Tuning a nanobody against an anti-sigma factor antagonist

An arginine on a loop, beside a largely hydrophobic helical surface, is the most distinctive residue of this site. The target is an anti-sigma factor antagonist from Acidobacteriota, possibly one domain of the protein. All structures and binding effects here are computed, not measured in a lab.

Target: MQKLSLEIRVSDDVTVVYCRGRIVYDEAATLSEKLAELLPHSRQVVLELSAVKMMDGAGLGELVLLLMWAQANQGTIMLAAPNPRVHELLKLTRLASVFEIHPRVEDAILALRGQLA

Starting nanobody: QVQLQESGGGLVQAGGSLRLSCAASGSFFSIVLMDWDRQAPGKQRELVATIAPNGKLNYADSVKGRFTISRDNAKNTVYLQMNSLKPEDTAVYYCNALLLLPGSQLGNYWGQGTQVTVSS

Folding the sequences together gives this model.
Amino acid sequence: MQKLSLEIRVSDDVTVVYCRGRIVYDEAATLSEKLAELLPHSRQVVLELSAVKMMDGAGLGELVLLLMWAQANQGTIMLAAPNPRVHELLKLTRLASVFEIHPRVEDAILALRGQLA
Amino acid sequence: QVQLQESGGGLVQAGGSLRLSCAASGSFFSIVLMDWDRQAPGKQRELVATIAPNGKLNYADSVKGRFTISRDNAKNTVYLQMNSLKPEDTAVYYCNALLLLPGSQLGNYWGQGTQVTVSS
Repeated sequence: MQKLSLEIRVSDDVTVVYCRGRIVYDEAATLSEKLAELLPHSRQVVLELSAVKMMDGAGLGELVLLLMWAQANQGTIMLAAPNPRVHELLKLTRLASVFEIHPRVEDAILALRGQLA
Repeated sequence: QVQLQESGGGLVQAGGSLRLSCAASGSFFSIVLMDWDRQAPGKQRELVATIAPNGKLNYADSVKGRFTISRDNAKNTVYLQMNSLKPEDTAVYYCNALLLLPGSQLGNYWGQGTQVTVSS
């Protein structure tokens, strides 16, 4: 299975989206469409990336578009658990300065709840 | 098709102030990240200040408390207010922007630079 698949779990006010596969040009619109459906109802999103094997520039651009849209709607998107190669790509493209990235989903959830407190 | 234009550089005495501006123009959706960098003669280019979309700011230790980065999103312009200038701040200052382009592509662009000279 090479397509991007998403598993969505909602816990209290936080939505966790478990991503599997590739976040690349042909698949990033699927992520954008799904998150656009969720963001009006859940403004706090964690993208769990441990099963994401690859991203390209179009995939990264879609993640940025989603973040800006979330921020325009008084929400936010955090990233969790990128593998070392994906994490290095986020650093090289300067997106580690744009996104809040946590090693585990639980860390991202705590950070989101700390902002609510 | 995208341009960054710096302005506001010049000659100033130590202890003085200058405000640099960087205006972005062309085909893009939004400014994702914006930096000021500088390069003194014979030195490597160094990051001075960064402003992220959520308002997160970062400064080089050498300028903290003296320089302030800010932005006007309506004008697609980022500013660097430089106070208490020192001769060591003499450099060419460059604007660097990460932009979100049509088709959800990211582009990184540099301005041409503006000279700041601080005399003792």

Numbering is sequential along each chain, not by an antibody scheme. Mutations are always in the binder, and the residues they contact belong to the target. The arginine is the target's R94, which starts out in a salt bridge with binder D35. Each variant is built on the current lead and compared with it.

The first variant changes L to E at position 33 (CDR1) and S to K at position 104 (CDR3). L33 lies against R94, S97 and V98, and S104 hydrogen-bonds to E62. The binder is predicted to be far looser, with no reliable pose. Both new charges have opposite charges nearby, but pairing may not repay the cost of partly burying them.

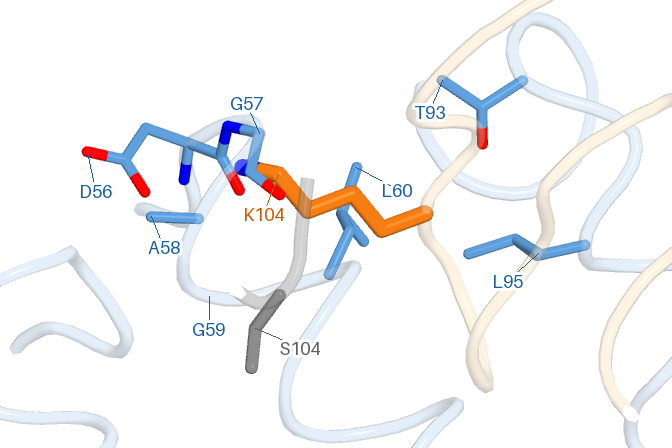
S to K at position 104, overlaid on the earlier pose near target A58, L60 and L95, with the old side chain gray, the new one orange and the target blue. In every panel, a dashed line is a polar contact in that particular model; the text counts only contacts that most of the models share.

Next is L to S at position 33 alone, replacing the leucine that meets R94, S97 and V98. The computed effect is strongly unfavorable, and the model cannot settle on a pose. This design may depend on the leucine's hydrophobic contact.

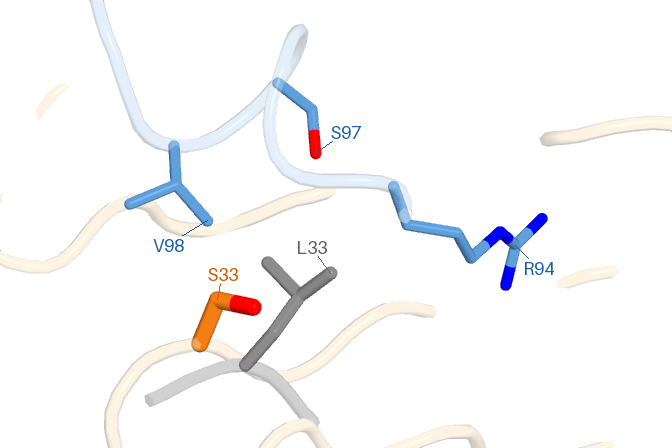
L to S at position 33, with target R94, S97 and V98.

Another variant combines L to S at position 33, N to Y at position 54 (CDR2) and S to A at position 104. N54 only grazes Q71, and the other two contact the R94 region and E62 as before. Predicted binding is down. Y54 meets L67, Q71 and G75, with hydrogen bonds to the last two backbones, and binder D37 pairs with R94. S33 and A104 hardly touch anything, which may outweigh those gains.

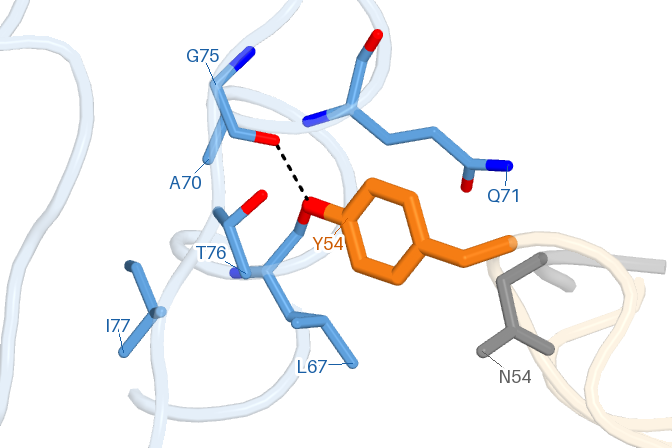
N to Y at position 54, with target L67, Q71 and G75.

Now take P to F at position 53, N to Y at position 54 and G to A at position 107. P53 rests on V98, N54 brushes Q71, and G107 has no stable contact. This binder is likely tighter, and all three mutations carry forward. F53 covers L67, M68 and Q71, while Y54 lies against Q71 and V98 and hydrogen-bonds to the V98 backbone. A107 stays off the target. The rings plausibly cover more hydrophobic surface, though no mutation is isolated here.

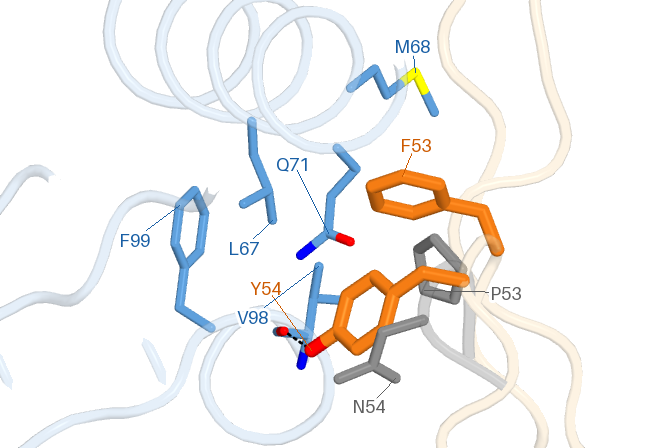
P to F at position 53 and N to Y at position 54, with target L67, M68, Q71 and V98.

V to F at position 32 replaces a valine nestled among V64, M68 and V98. The predicted effect is very unfavorable, with no trustworthy pose. The space probably suits a small hydrophobe and cannot hold a ring.

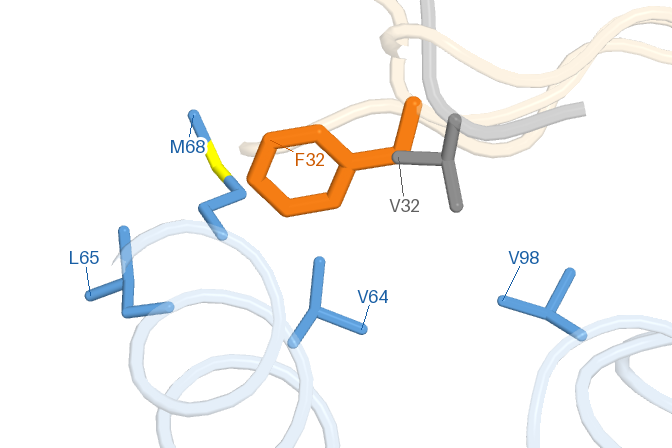
V to F at position 32, with target V64, M68 and V98.

L to S at position 33 returns on the current lead, where the leucine still meets R94, S97 and V98. Computed binding is up, and the serine stays. It only skims R94 and V98, but binder D37 forms a salt bridge with R94, T50 reaches S97, and K56 hydrogen-bonds to the S97 backbone. Hydrogen bonds from binder N96 and N108 to R94, and from S104 to E62, disappear. Perhaps a smaller residue lets the surfaces settle closer once F53 and Y54 hold the pose, which would explain why the same mutation fared badly earlier.

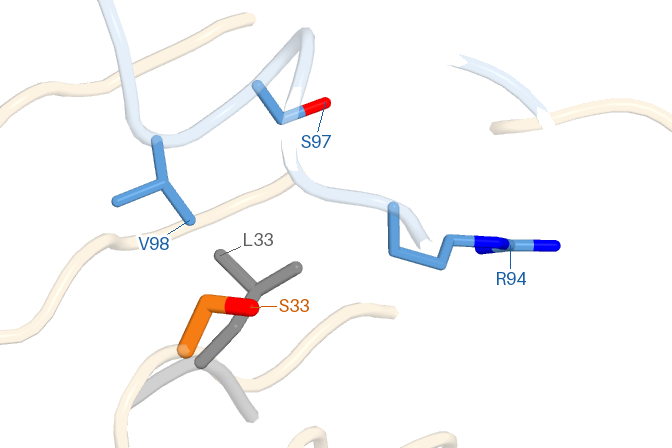
L to S at position 33, with target R94, S97 and V98.

The next variant changes F to Y at position 53 and Y to L at position 54. The old rings cover L67, M68, Q71 and V98 between them. The binder is likely much looser. Y53 loses L67, L54 touches L67 and Q71 but not V98, and binder T50 and K56 let go of S97. CDR2 appears to lose its seating.

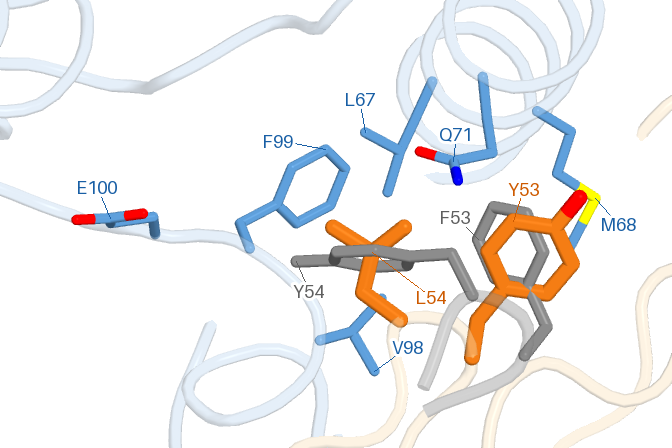
F to Y at position 53 and Y to L at position 54, with target L67, M68, Q71 and V98.

L to I at position 57 changes a CDR2 residue with no lasting target contact. The predicted effect is about null, so the current lead stands. Isoleucine also stays clear of the target, which probably explains the indifference.

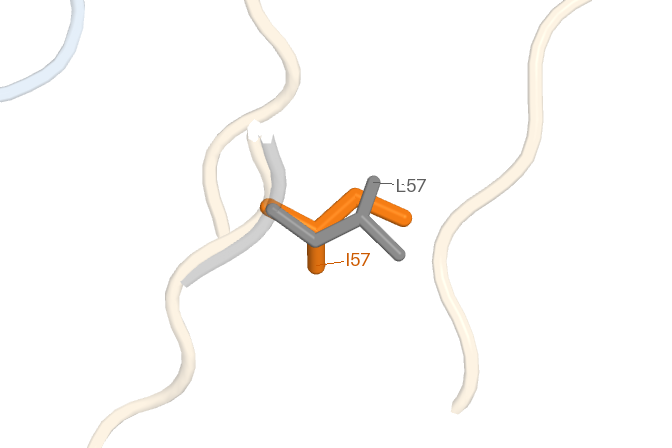
L to I at position 57, with no target residue close enough to draw.

F to Y at position 53 alone adds a hydroxyl to the ring lying on L67, M68 and Q71. Modelled binding is sharply down. Y53 keeps only M68. Binder S104 regains its bond to E62, but T50 and K56 lose S97, and L100 loses L65. The hydroxyl likely fits poorly against this mostly nonpolar patch and shifts the binder.

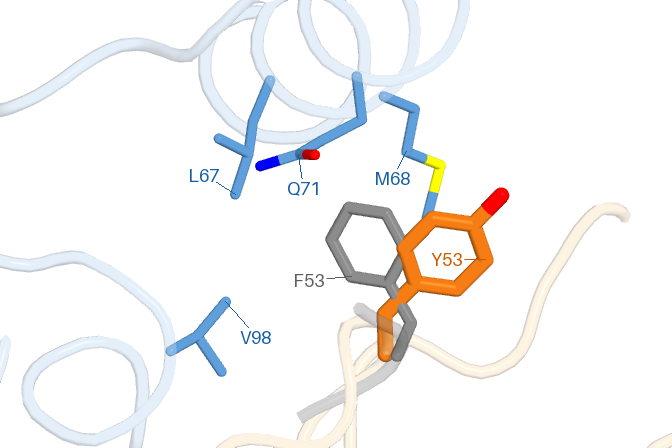
F to Y at position 53, with target L67, M68 and Q71.

Then come Y to R at position 54, L to D at position 98 and N to F at position 108. Y54 holds Q71 and V98, binder L98 lies on R94 and L95, and N108 hydrogen-bonds to the T93 backbone. The binder is predicted to be far looser, and no dependable pose emerges. A charge beside the target's L95 is one suspect, but the mutations cannot be separated.

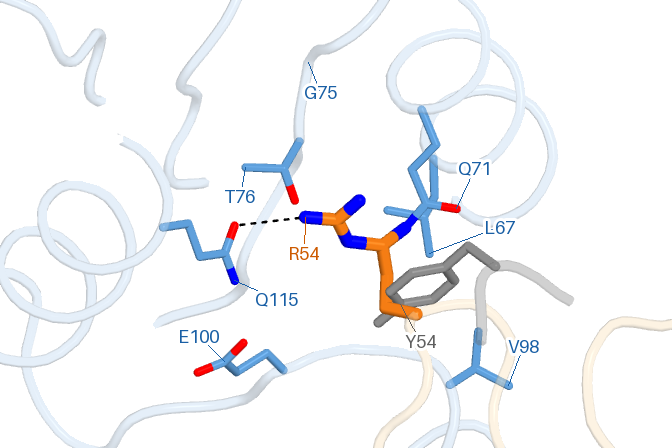
Y to R at position 54, with target Q71, V98 and E100.

T to N at position 50 comes with L to M at position 98. T50 sits against S97, and the leucine against R94 and L95. The computed effect is strongly unfavorable. N50 scarcely reaches S97, and M98 moves over to T93. Both spots may need the shape of the original branched side chains.

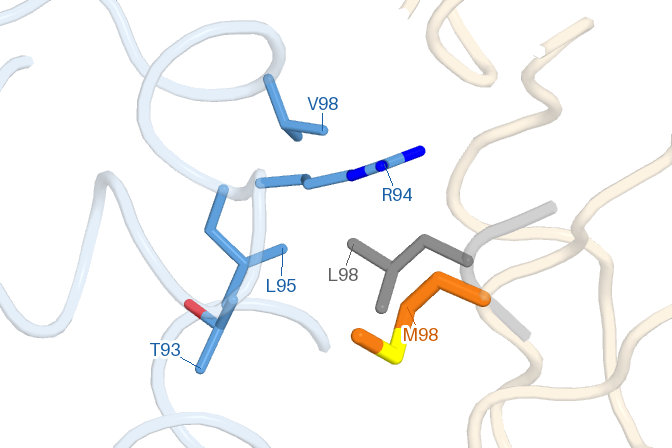
L to M at position 98, with target T93, R94 and L95.

Another variant changes Y to V at position 54, N to D at position 58 and L to M at position 106. Y54 contacts Q71 and V98, N58 grazes S97, and L106 covers L60, G61, V64 and L95. Predicted binding is far down. M106 keeps the leucine's partners, but V54 retains only Q71 and D58 drifts off the target. Binder T50 loses S97, and K56 trades its hydrogen bond there for simple contact. That suggests trouble in CDR2, without proving it.

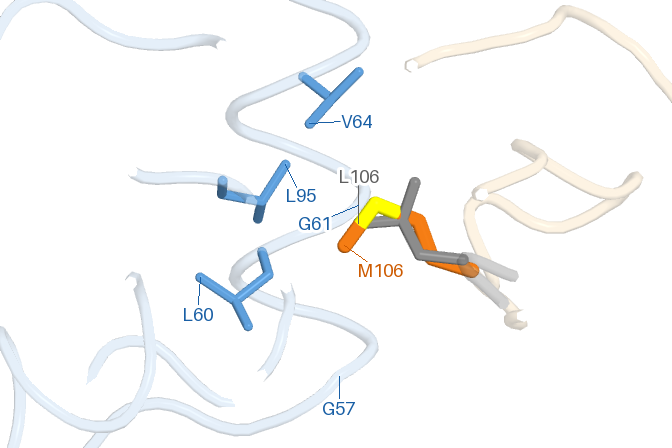
L to M at position 106, with target L60, G61, V64 and L95.

S to A at position 33 removes the hydroxyl from a residue that lightly touches R94 and V98. The binder is likely on par with the current lead, which keeps its serine. A33 just brushes V98, and binder N108 replaces L98 against R94. In this background, small size seems to matter more than the hydroxyl.

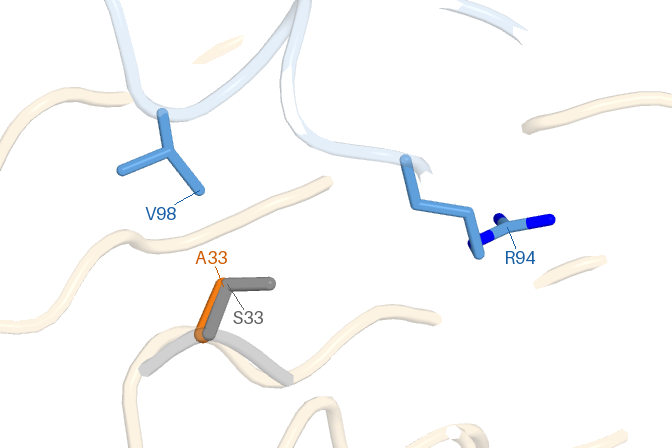
S to A at position 33, with target R94 and V98.

Now consider F to G at position 28 (CDR1) with N to S at position 108. F28 has no stable contact, and N108 hydrogen-bonds to the T93 backbone. The predicted effect is favorable, and both are kept. Neither new residue holds the target, yet binder V32 gains M68 and L100 gains G61 and V64. The loops may settle differently, but the contacts do not show why.

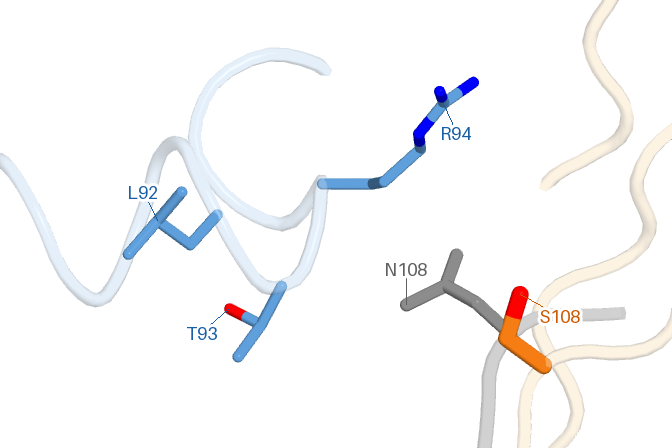
N to S at position 108, with target L92, T93 and R94.

Y to N at position 54 restores the starting residue in place of the ring on Q71 and V98. Computed binding is down. N54 touches only Q71, and the V98 backbone hydrogen bond is gone. Binder F53 picks up V98 while V32 loses M68. As a lone change, this supports a real contribution from tyrosine, probably through its reach and hydrogen bond.

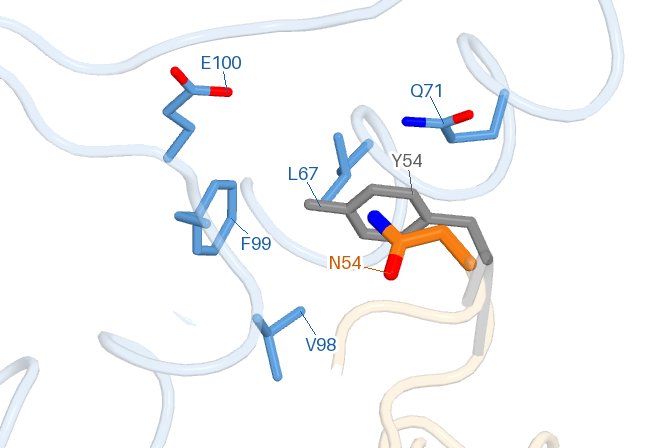
Y to N at position 54, with target Q71 and V98.

S to I at position 30 is paired with L to D at position 106. S30 touches M68, and L106 covers L60, G61 and V64. The binder is likely far looser, with no credible pose. Burying a carboxylate on that hydrophobic helix is the likelier cause, though I30 could also crowd M68.

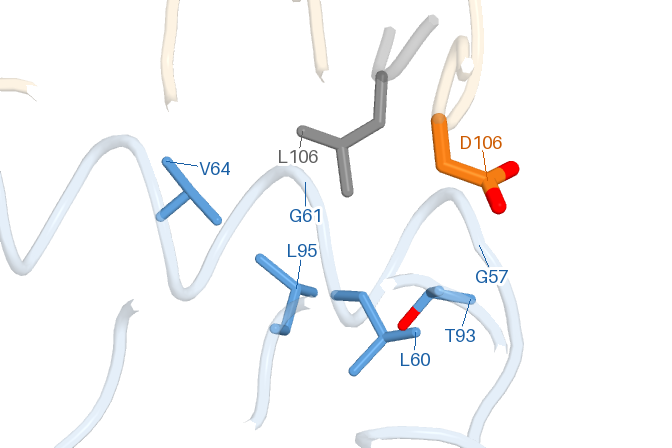
L to D at position 106, with target L60, G61 and V64.

The best design overall carries G28, S33, F53, Y54, A107 and S108. It is predicted to bind far better than the start, with a confidently modelled interface.

Final nanobody: QVQLQESGGGLVQAGGSLRLSCAASGSGFSIVSMDWDRQAPGKQRELVATIAFYGKLNYADSVKGRFTISRDNAKNTVYLQMNSLKPEDTAVYYCNALLLLPGSQLASYWGQGTQVTVSS

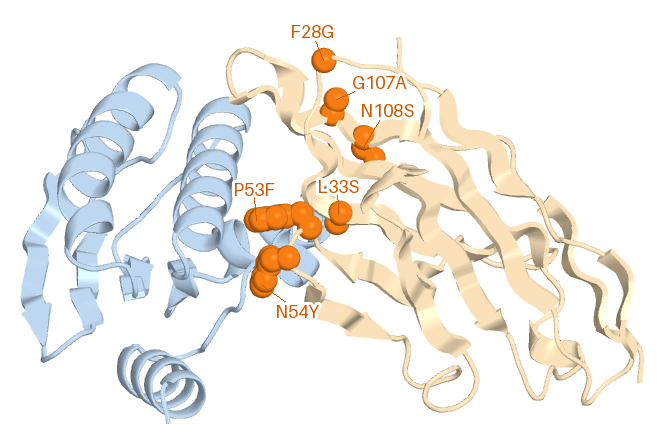
The final complex, with the target pale blue, the binder pale orange and side chains that differ from the start as orange spheres.

For this target, the predictions favor nonpolar cover along the helix from L60 to M68. That means a compact valine at binder position 32, phenylalanine at 53, and leucines at 100 and 106. Tyrosine at 54 adds packing and a hydrogen bond to the target's V98 backbone, and a small residue at 33 is favored once both rings are present. The modelled complex pairs the target's R94 with binder D35 and D37, with W110 alongside and L98 on the neighboring L95. Binder T50, K56 and N58 hold the target's S97, and S104 hydrogen-bonds to E62.

The predictions disfavor a ring at binder position 32, a hydroxyl on the ring at 53, and giving up tyrosine at 54. New charges at 33, 54, 98, 104 and 106 also look risky, though each was tested only alongside other mutations.